The target was the addiction module toxin RelE from Candidatus Staskawiczbacteria, or possibly one domain of it, and the binder was a nanobody (VHH).

Target sequence: MKILFNKRFDKTFKKMPLKLRIKFYQQIELFQENPTNQQLNNHALSGQYFGYRSIDVSGDVRAIFKETDINTVRFMDIGTHSQLYG

Starting nanobody: QVQLQESGGGTVQPGGSLKLSCSAAPESSVIPLAMGWFRQAPGQEREFVAGIRLGSGTTYYADSVKGRFTISRDNAMNAVYLQMNSVKAEDTAVYYCAAALSVLGLRAPEDYDYWGQGTQVTVSS

Predicted starting complex, target first:
């Protein structure tokens, strides 16, 4: 499974604290091994993010993604609950 | 577009040591999940040398370099290194840095999405 990132995600991610960036990489490794791993809390979103999914990164931080084809996902945004939904 | 930049290539005596470095250009917009080193001698296929997952730090080595080479990453995850110890004439090759958008496989060239220009390592007797 290939993991892609949009430009907005890249810009936000590069500004995040190092500890949070490391945690995101660890969650992505879990995601690639088993996307249904309970530590991810992988679930579908509704409302403004209909058609997208979320995984947990750390604490209140979430990463939003979509499936682009059968073996590729694209991460669209990352942030706290209020930063993504507020 | 990711641009990978290798450095540290050169000439080394048999039994000696050399350290290669690879980093993404500062303007890169891609976040690699893994990085690795391959090498190619004239008339031969590009050969896997070593790889590392950037998140966990899990490392992978070709049997031919186990115990002699060490792949590592810096603490800020800005660069990867290949420490080459006890080098042999057979280690003479162009060494390529590669980056992957997946952490699966990582031992074959097709598992990697971006490549550096290569740096020459020559083990001279």
């Amino acid at each position: 499974m290939k993991i892609l990132f949009n430009k907005r995600f890249d810009k936000t991610f590069k500004k995040m604290p190092l500890k949070l960036r490391i945690k995101f990489y660890q969650q992505i490794e879990l995601f690639q091994e088993n996307p249904t791993n309970q530590q991810l809390n992988n679930h579908a979103l509704s409302g403004q993010y209909f058609g997208y999914r979320s995984i947990d990164v750390s604490g209140d931080v979430r990463a939003i993604f979509k499936e682009t084809d059968i073996n590729t996902v694209r991460f669209m945004d990352i942030g706290t609950h209020s930063q993504l939904y507020g | 577009q990711v641009q990978l930049q290798e450095s540290g290539g050169g000439t080394v005596q048999p039994g000696g040591s050399l350290k290669l470095s690879c980093s993404a250009a500062p303007e890169s917009s891609v976040i690699p999940l893994a990085m690795g080193w391959f090498r190619q001698a004239p008339g031969q296929e590009r050969e896997f040398v070593a790889g590392i997952r950037l998140g966990s730090g899990t490392t992978y080595y070709a049997d031919s370099v186990k115990g002699r080479f060490t792949i590592s990453r810096d603490n800020a995850m800005n660069a990867v290194y290949l420490q080459m110890n006890s080098v042999k004439a057979e280690d003479t090759a162009v060494y390529y840095c590669a980056a992957a958008l997946s952490v699966l496989g990582l031992r074959a060239p097709e598992d990697y999405d971006y490549w550096g220009q290569g740096t020459q390592v020559t083990v001279s007797s």

The site spanned a strand (target I3 to F5) and neighbouring helices. It combined a hydrophobic patch around target F5, F13, Y25 and I28 with polar residues, including D10, E29, Q32 and E33. Residues are numbered sequentially along each chain, not by an antibody scheme. All structures and outcomes here were computed, and none was measured in an assay.

## Mutant 1: I31P, L101M

In the starting nanobody, I31 of CDR1 lay against target F5, F9, D10, F13 and Y25, while L101 of CDR3 paired backbone to backbone with target I3. With I31P and L101M it was a poorer predicted binder. The model could not place the mutant reliably. Proline may have distorted CDR1 over the aromatic patch, although the edits were not separated.

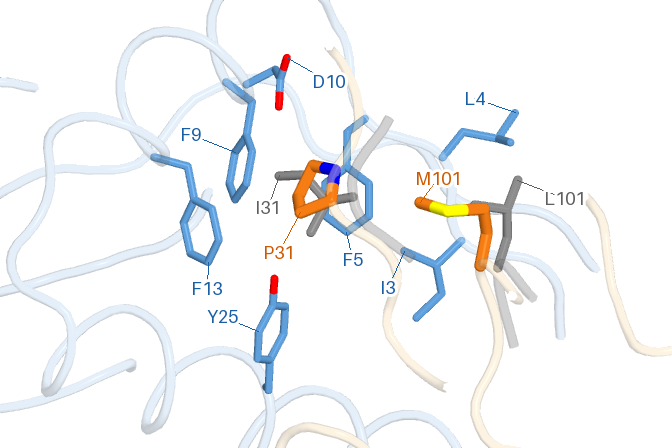
I31P and L101M near target I3, F5, F13 and Y25, with old side chains in gray, new ones in orange and target residues in blue. Only one of the repeated predictions is pictured each time, with dashes for its possible hydrogen bonds; a bond that most other predictions lack is treated as absent in the text.

## Mutant 2: I31V, D113Y

I31V shortened the side chain on that aromatic patch, and D113Y replaced the CDR3 aspartate that formed a salt bridge with target K2. The pair was computed to be unfavorable. No dependable complex emerged, so reduced hydrophobic burial and the lost charge pair were both only possible explanations.

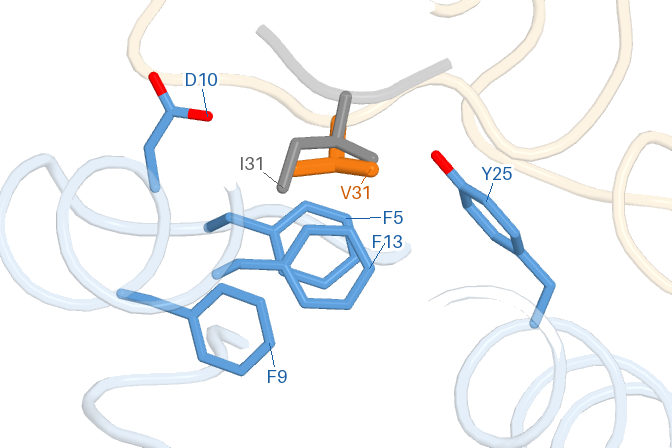
I31V beside target F5, F9, D10, F13 and Y25.

## Mutant 3: S29E, G55M

Binder S29 grazed target D10 and K14, and the backbone of G55 in CDR2 hydrogen-bonded to target E29. S29E with G55M was predicted to diminish binding. The new contacts were uncertain. Glutamate may have been repelled by target D10, or methionine may have disturbed a turn that relied on glycine.

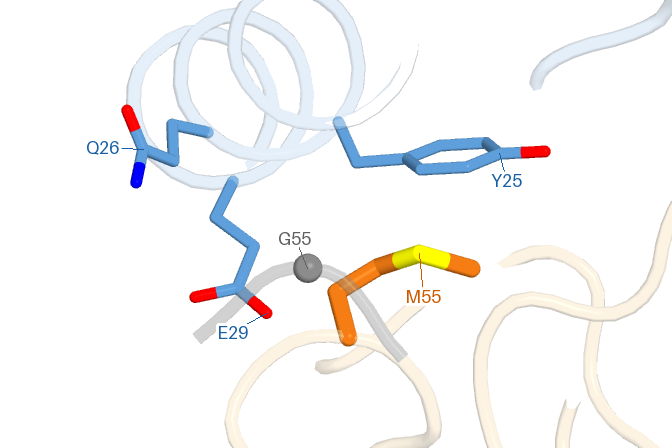
G55M beside target Y25, Q26 and E29.

## Mutant 4: L101E, R107Y

Both edits fell in CDR3, where L101 made its backbone bond to target I3 and R107 had no consistent partner. The L101E, R107Y mutant was less likely to bind, by the model, and its position on the target was unresolved. The edits together made the loop more negative, which may have suited the acidic part of the site poorly.

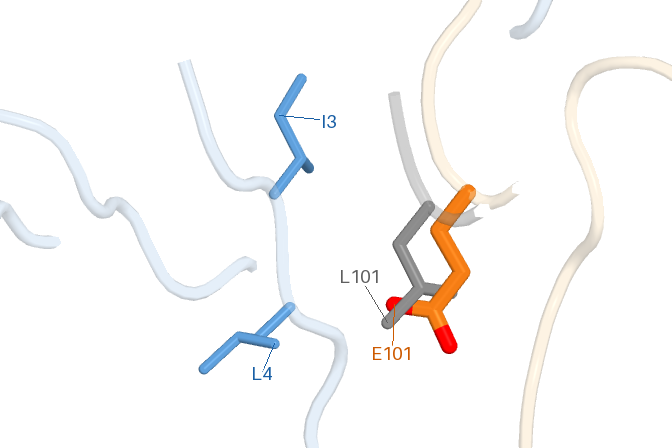
L101E beside target I3 and L4.

## Mutant 5: G55M, V103K

G55M again replaced the glycine bonded to target E29, now alongside V103K. Binder V103 rested against target E29 and Q32, with a backbone hydrogen bond to the latter. The result was a poorer predicted binder, with no reliable docking. Lysine might seem a match for a nearby glutamate, but any attraction was perhaps outweighed by losing the valine's fit or the glycine's flexibility.

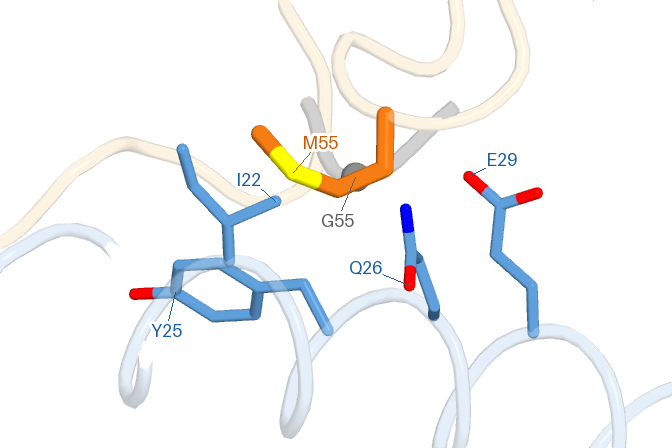
G55M beside target I22, Y25, Q26 and E29.

## Mutant 6: S28D, I31F

S28D changed a serine whose backbone bonded to target K14, and I31F enlarged the residue on the aromatic patch. Predicted binding was essentially unchanged, and the starting nanobody remained the running best.

Binder F31 contacted target F5, D10, F13 and Y25, but not F9. Binder D28 sat near the like charge of target D10, and binder R53 lost its salt bridge to target E29. The patch appeared able to accept a larger hydrophobic residue, though opposing effects could have cancelled.

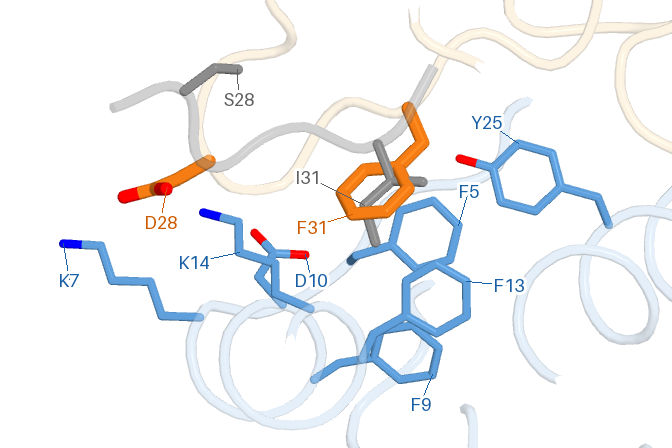
I31F and S28D among target F5, D10, F13, K14 and Y25.

## Mutant 7: A34N, G55A

A34N altered a CDR1 residue with no regular target contact, while G55A added a methyl group to the glycine bonded to target E29. The combination was computed to be unfavorable and yielded no trustworthy structure. Glycine can adopt backbone angles that are strained even for alanine, which could explain another setback involving this position, but A34N may also have contributed.

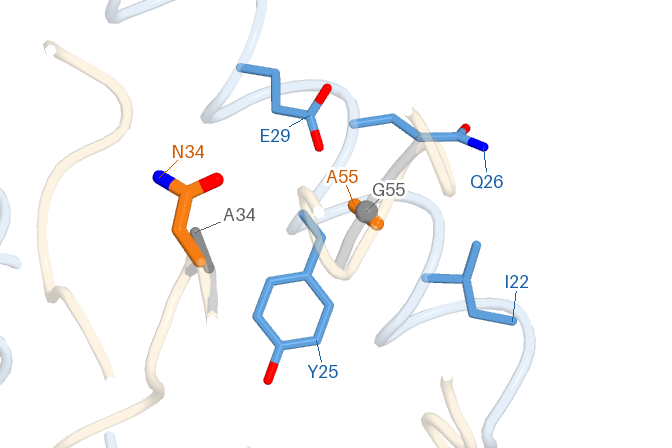
G55A and A34N, laid onto the earlier design's pose, near target I22, Y25, Q26 and E29.

## Mutant 8: S28N, S29G, P32L

S28N, S29G and P32L all lay in CDR1. Binder S28 had its backbone bond to target K14, S29 brushed target D10 and K14, and P32 just reached target Y25. This mutant was a better predicted binder and became the running best, with all three edits carried forward.

Binder N28 hydrogen-bonded to target K14, and the G29 backbone bonded to target D10, while L32 found no steady partner. Binder I31 no longer packed against target F9 or D10, nor binder L33 against target I3. Adding glycine and removing proline may have let the loop settle into a shape worth those losses.

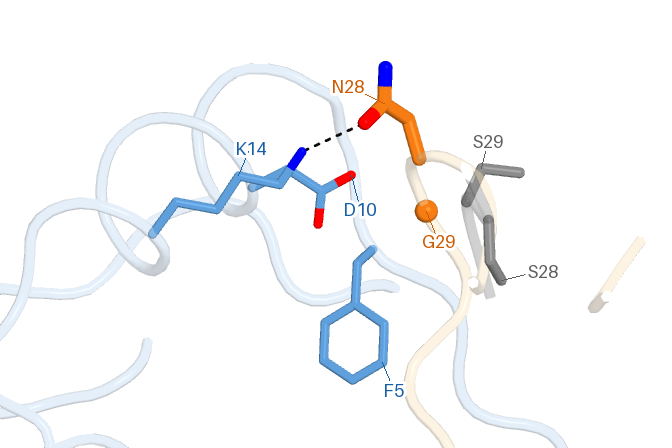
S29G and S28N near target F5, D10 and K14, with the old binder laid onto the new pose.

## Mutant 9: I31M, V103H

In the running best, I31 sat against target F5, F13 and Y25, and V103 leaned on target E29 while its backbone bonded to target Q32. I31M with V103H was predicted to diminish binding. The model settled on no clear arrangement. Histidine may have fitted poorly in the space occupied by a compact valine, but this pair alone could not show which edit was responsible.

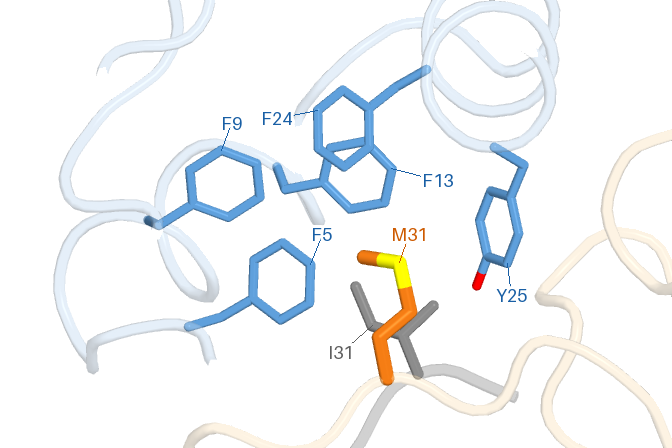
I31M beside target F5, F9, F13, F24 and Y25.

## Mutant 10: G29H, R53Q

G29H replaced the glycine bonded to target D10. R53Q neutralized a CDR2 arginine that lay along target E29 and formed a salt bridge with target E33. The mutant was far less likely to bind, by the model, and could not be positioned with confidence. Losing positive charge opposite the glutamates was one plausible cause, and crowding the close approach of CDR1 was another.

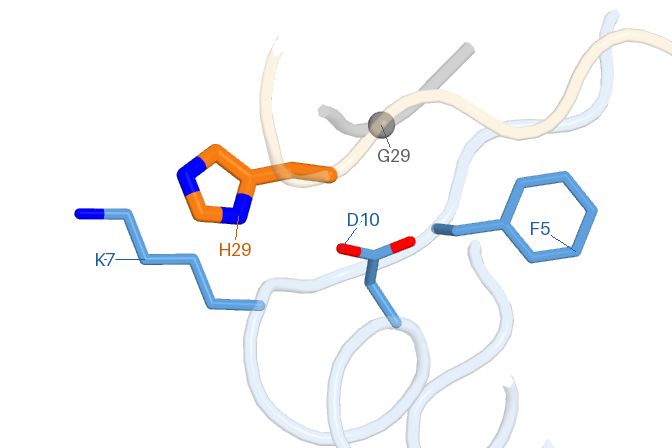
G29H beside target F5, K7 and D10.

## Mutant 11: R53H, S56H

R53H changed the same arginine, the partner of target E29 and E33. S56H replaced a serine that held target E29 through both backbone and side-chain hydrogen bonds. These edits were computed to be strongly unfavorable. No convincing complex was predicted, but histidine, which is mostly neutral, probably reproduced neither arginine's charge and reach nor the geometry of serine's small hydroxyl group.

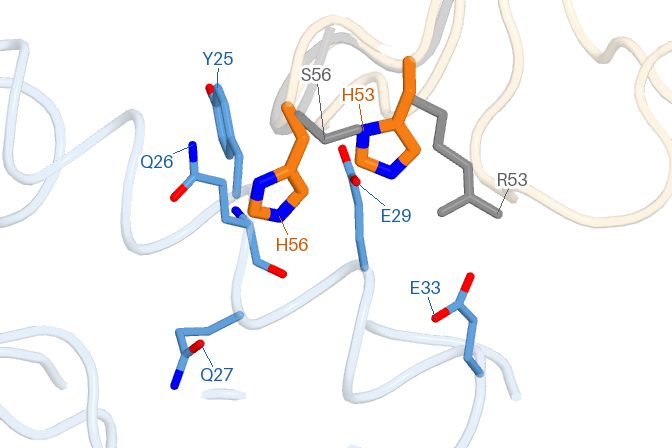
R53H and S56H, laid onto the earlier design's pose, near target Y25, Q26, E29 and E33.

## Mutant 12: I31M, L32I

I31M again replaced the isoleucine touching target F5, F13 and Y25, this time with L32I at a position lacking stable contact. The pair was predicted to boost binding greatly, and both edits entered the running best.

Binder M31 kept those aromatic partners and also reached target F24, whereas I32 only skimmed target Y25. Binder G29 gained a backbone-to-backbone hydrogen bond with target F5. The longer, unbranched methionine probably threaded further among the rings, though L32I may have helped shape the loop. In hindsight, V103H looked the likelier liability in mutant 9.

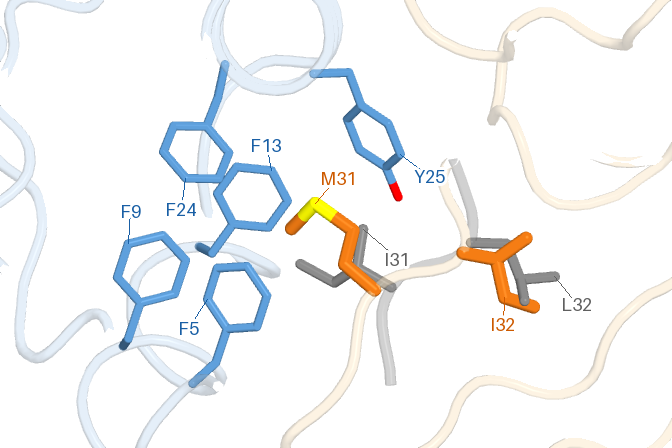
I31M and L32I among target F5, F9, F13, F24 and Y25.

## Mutant 13: L33A, S56R

L33A trimmed a leucine seated against target Y25 and I28, and S56R replaced the serine hydrogen-bonded to target E29. The mutant was a much poorer predicted binder.

Binder R56 retained the backbone bond, packed against target E29 and formed salt bridges with target E29 and E33, but A33 made only glancing contact with target Q32. Binder M31 traded target F13 for I28, and binder G55 lost its backbone bonds to target Q26 and E29. The new salt bridges apparently could not offset the lost packing and the disturbed CDR2 turn.

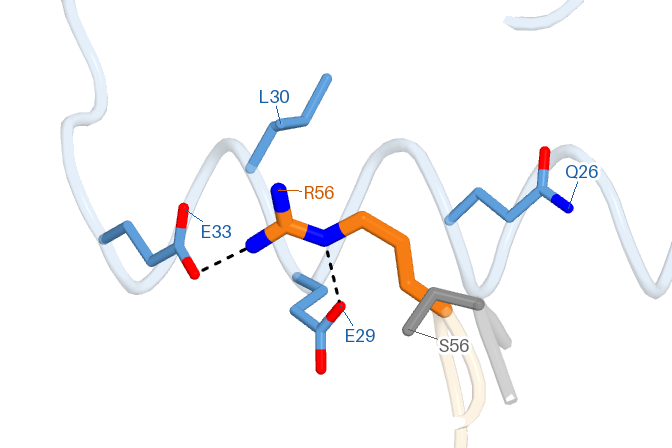
S56R beside target Q26, E29, L30 and E33.

## Mutant 14: L33N, G55Y

L33N put a polar amide where leucine covered target Y25 and I28. G55Y put a large ring on the residue whose backbone bonded to target Q26 and E29. Together they were predicted to diminish binding sharply. The binding geometry was left undefined. Asparagine likely matched the hydrophobic surface poorly, and tyrosine may have disrupted the turn.

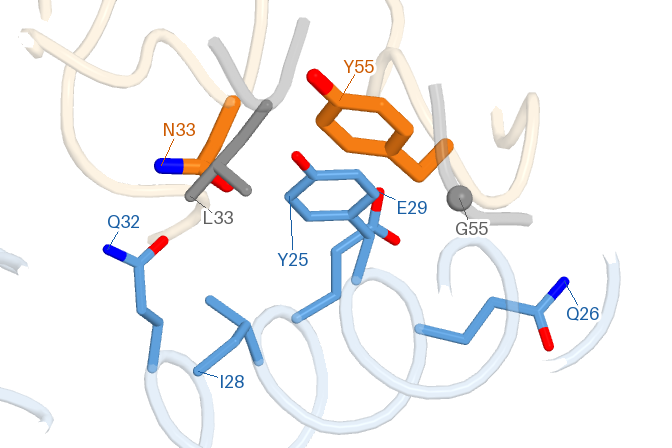
G55Y and L33N near target Y25, Q26, I28, E29 and Q32.

## Mutant 15: I32F, L54Q, S56G

Binder I32 lightly touched target Y25, L54 packed against that same ring, and S56 bonded to target E29. The combination of I32F, L54Q and S56G was computed to be highly unfavorable. Without a reliable structure the cause remained open, but the edits added bulk beside the tyrosine, made one of its partners polar and removed a hydroxyl that had engaged the glutamate.

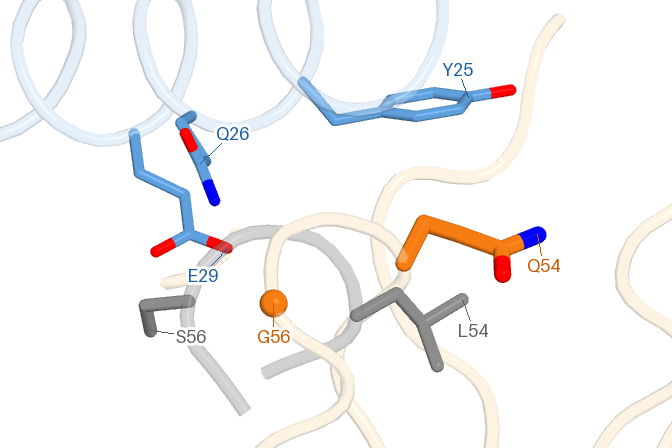
S56G and L54Q near target Y25, Q26 and E29.

## Mutant 16: N28S, L33V

N28S restored the original serine where asparagine now only grazed target D10 and K14. L33V shortened the leucine on target Y25 and I28. This mutant was more likely to bind, by the model, and both edits were kept.

Binder S28 brushed target D10, and V33 made light contact with target Y25, I28, E29 and Q32. These contacts did not explain the gain. Valine may have eased the fit while preserving more hydrophobic bulk than alanine or asparagine, but its effect was not isolated.

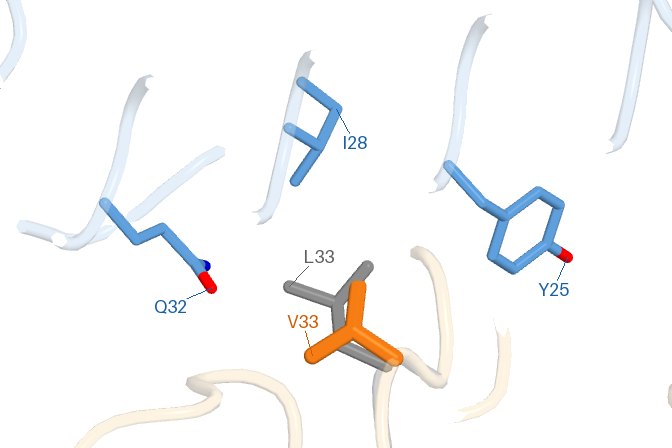
L33V beside target Y25, I28 and Q32.

## The final design and the target's preferences

Mutant 16 was the best design overall and a far better predicted binder than the start. Its net edits, S29G, I31M, P32I and L33V, all lay in CDR1.

Final sequence: QVQLQESGGGTVQPGGSLKLSCSAAPESGVMIVAMGWFRQAPGQEREFVAGIRLGSGTTYYADSVKGRFTISRDNAMNAVYLQMNSVKAEDTAVYYCAAALSVLGLRAPEDYDYWGQGTQVTVSS

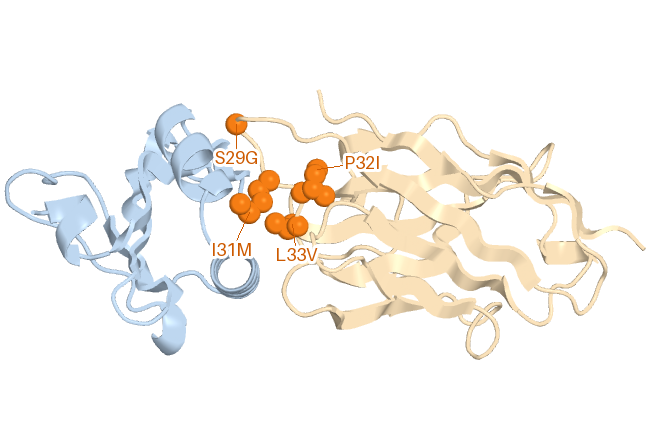
The whole final complex, with the target in pale blue, the binder in pale orange and side chains that differ from the start as orange spheres.

The final interface was modelled with confidence. Binder framework residue M77 rested on target R21, I22 and Y25. In CDR3, the backbones of L101 and V103 bonded to target Q32, while V103 and L104 lay against target E29 and E33, respectively. Because edits always came in groups, the preferences at individual positions were inferences.

On the hydrophobic side of the site, the predictions favored a long, flexible methionine at binder position 31, among target F5, F13, F24 and Y25. They also favored glycine at binder position 29, whose backbone bonded to target F5 and D10, and a medium-sized aliphatic residue such as valine at binder position 33. On the acidic side, they favored the original CDR2: R53 for salt bridges to target E29 and E33, L54 against target Y25, G55 for backbone bonds to target Q26 and E29, and S56 for hydrogen bonds to target E29.

The predictions disfavored combinations that replaced any of binder residues 53 to 56, put proline or valine at 31, put glutamate or histidine at 29, placed alanine or asparagine at 33, or exchanged V103 for a larger polar residue. They favored preserving hydrophobic packing and close backbone hydrogen bonds over gaining salt bridges at their expense.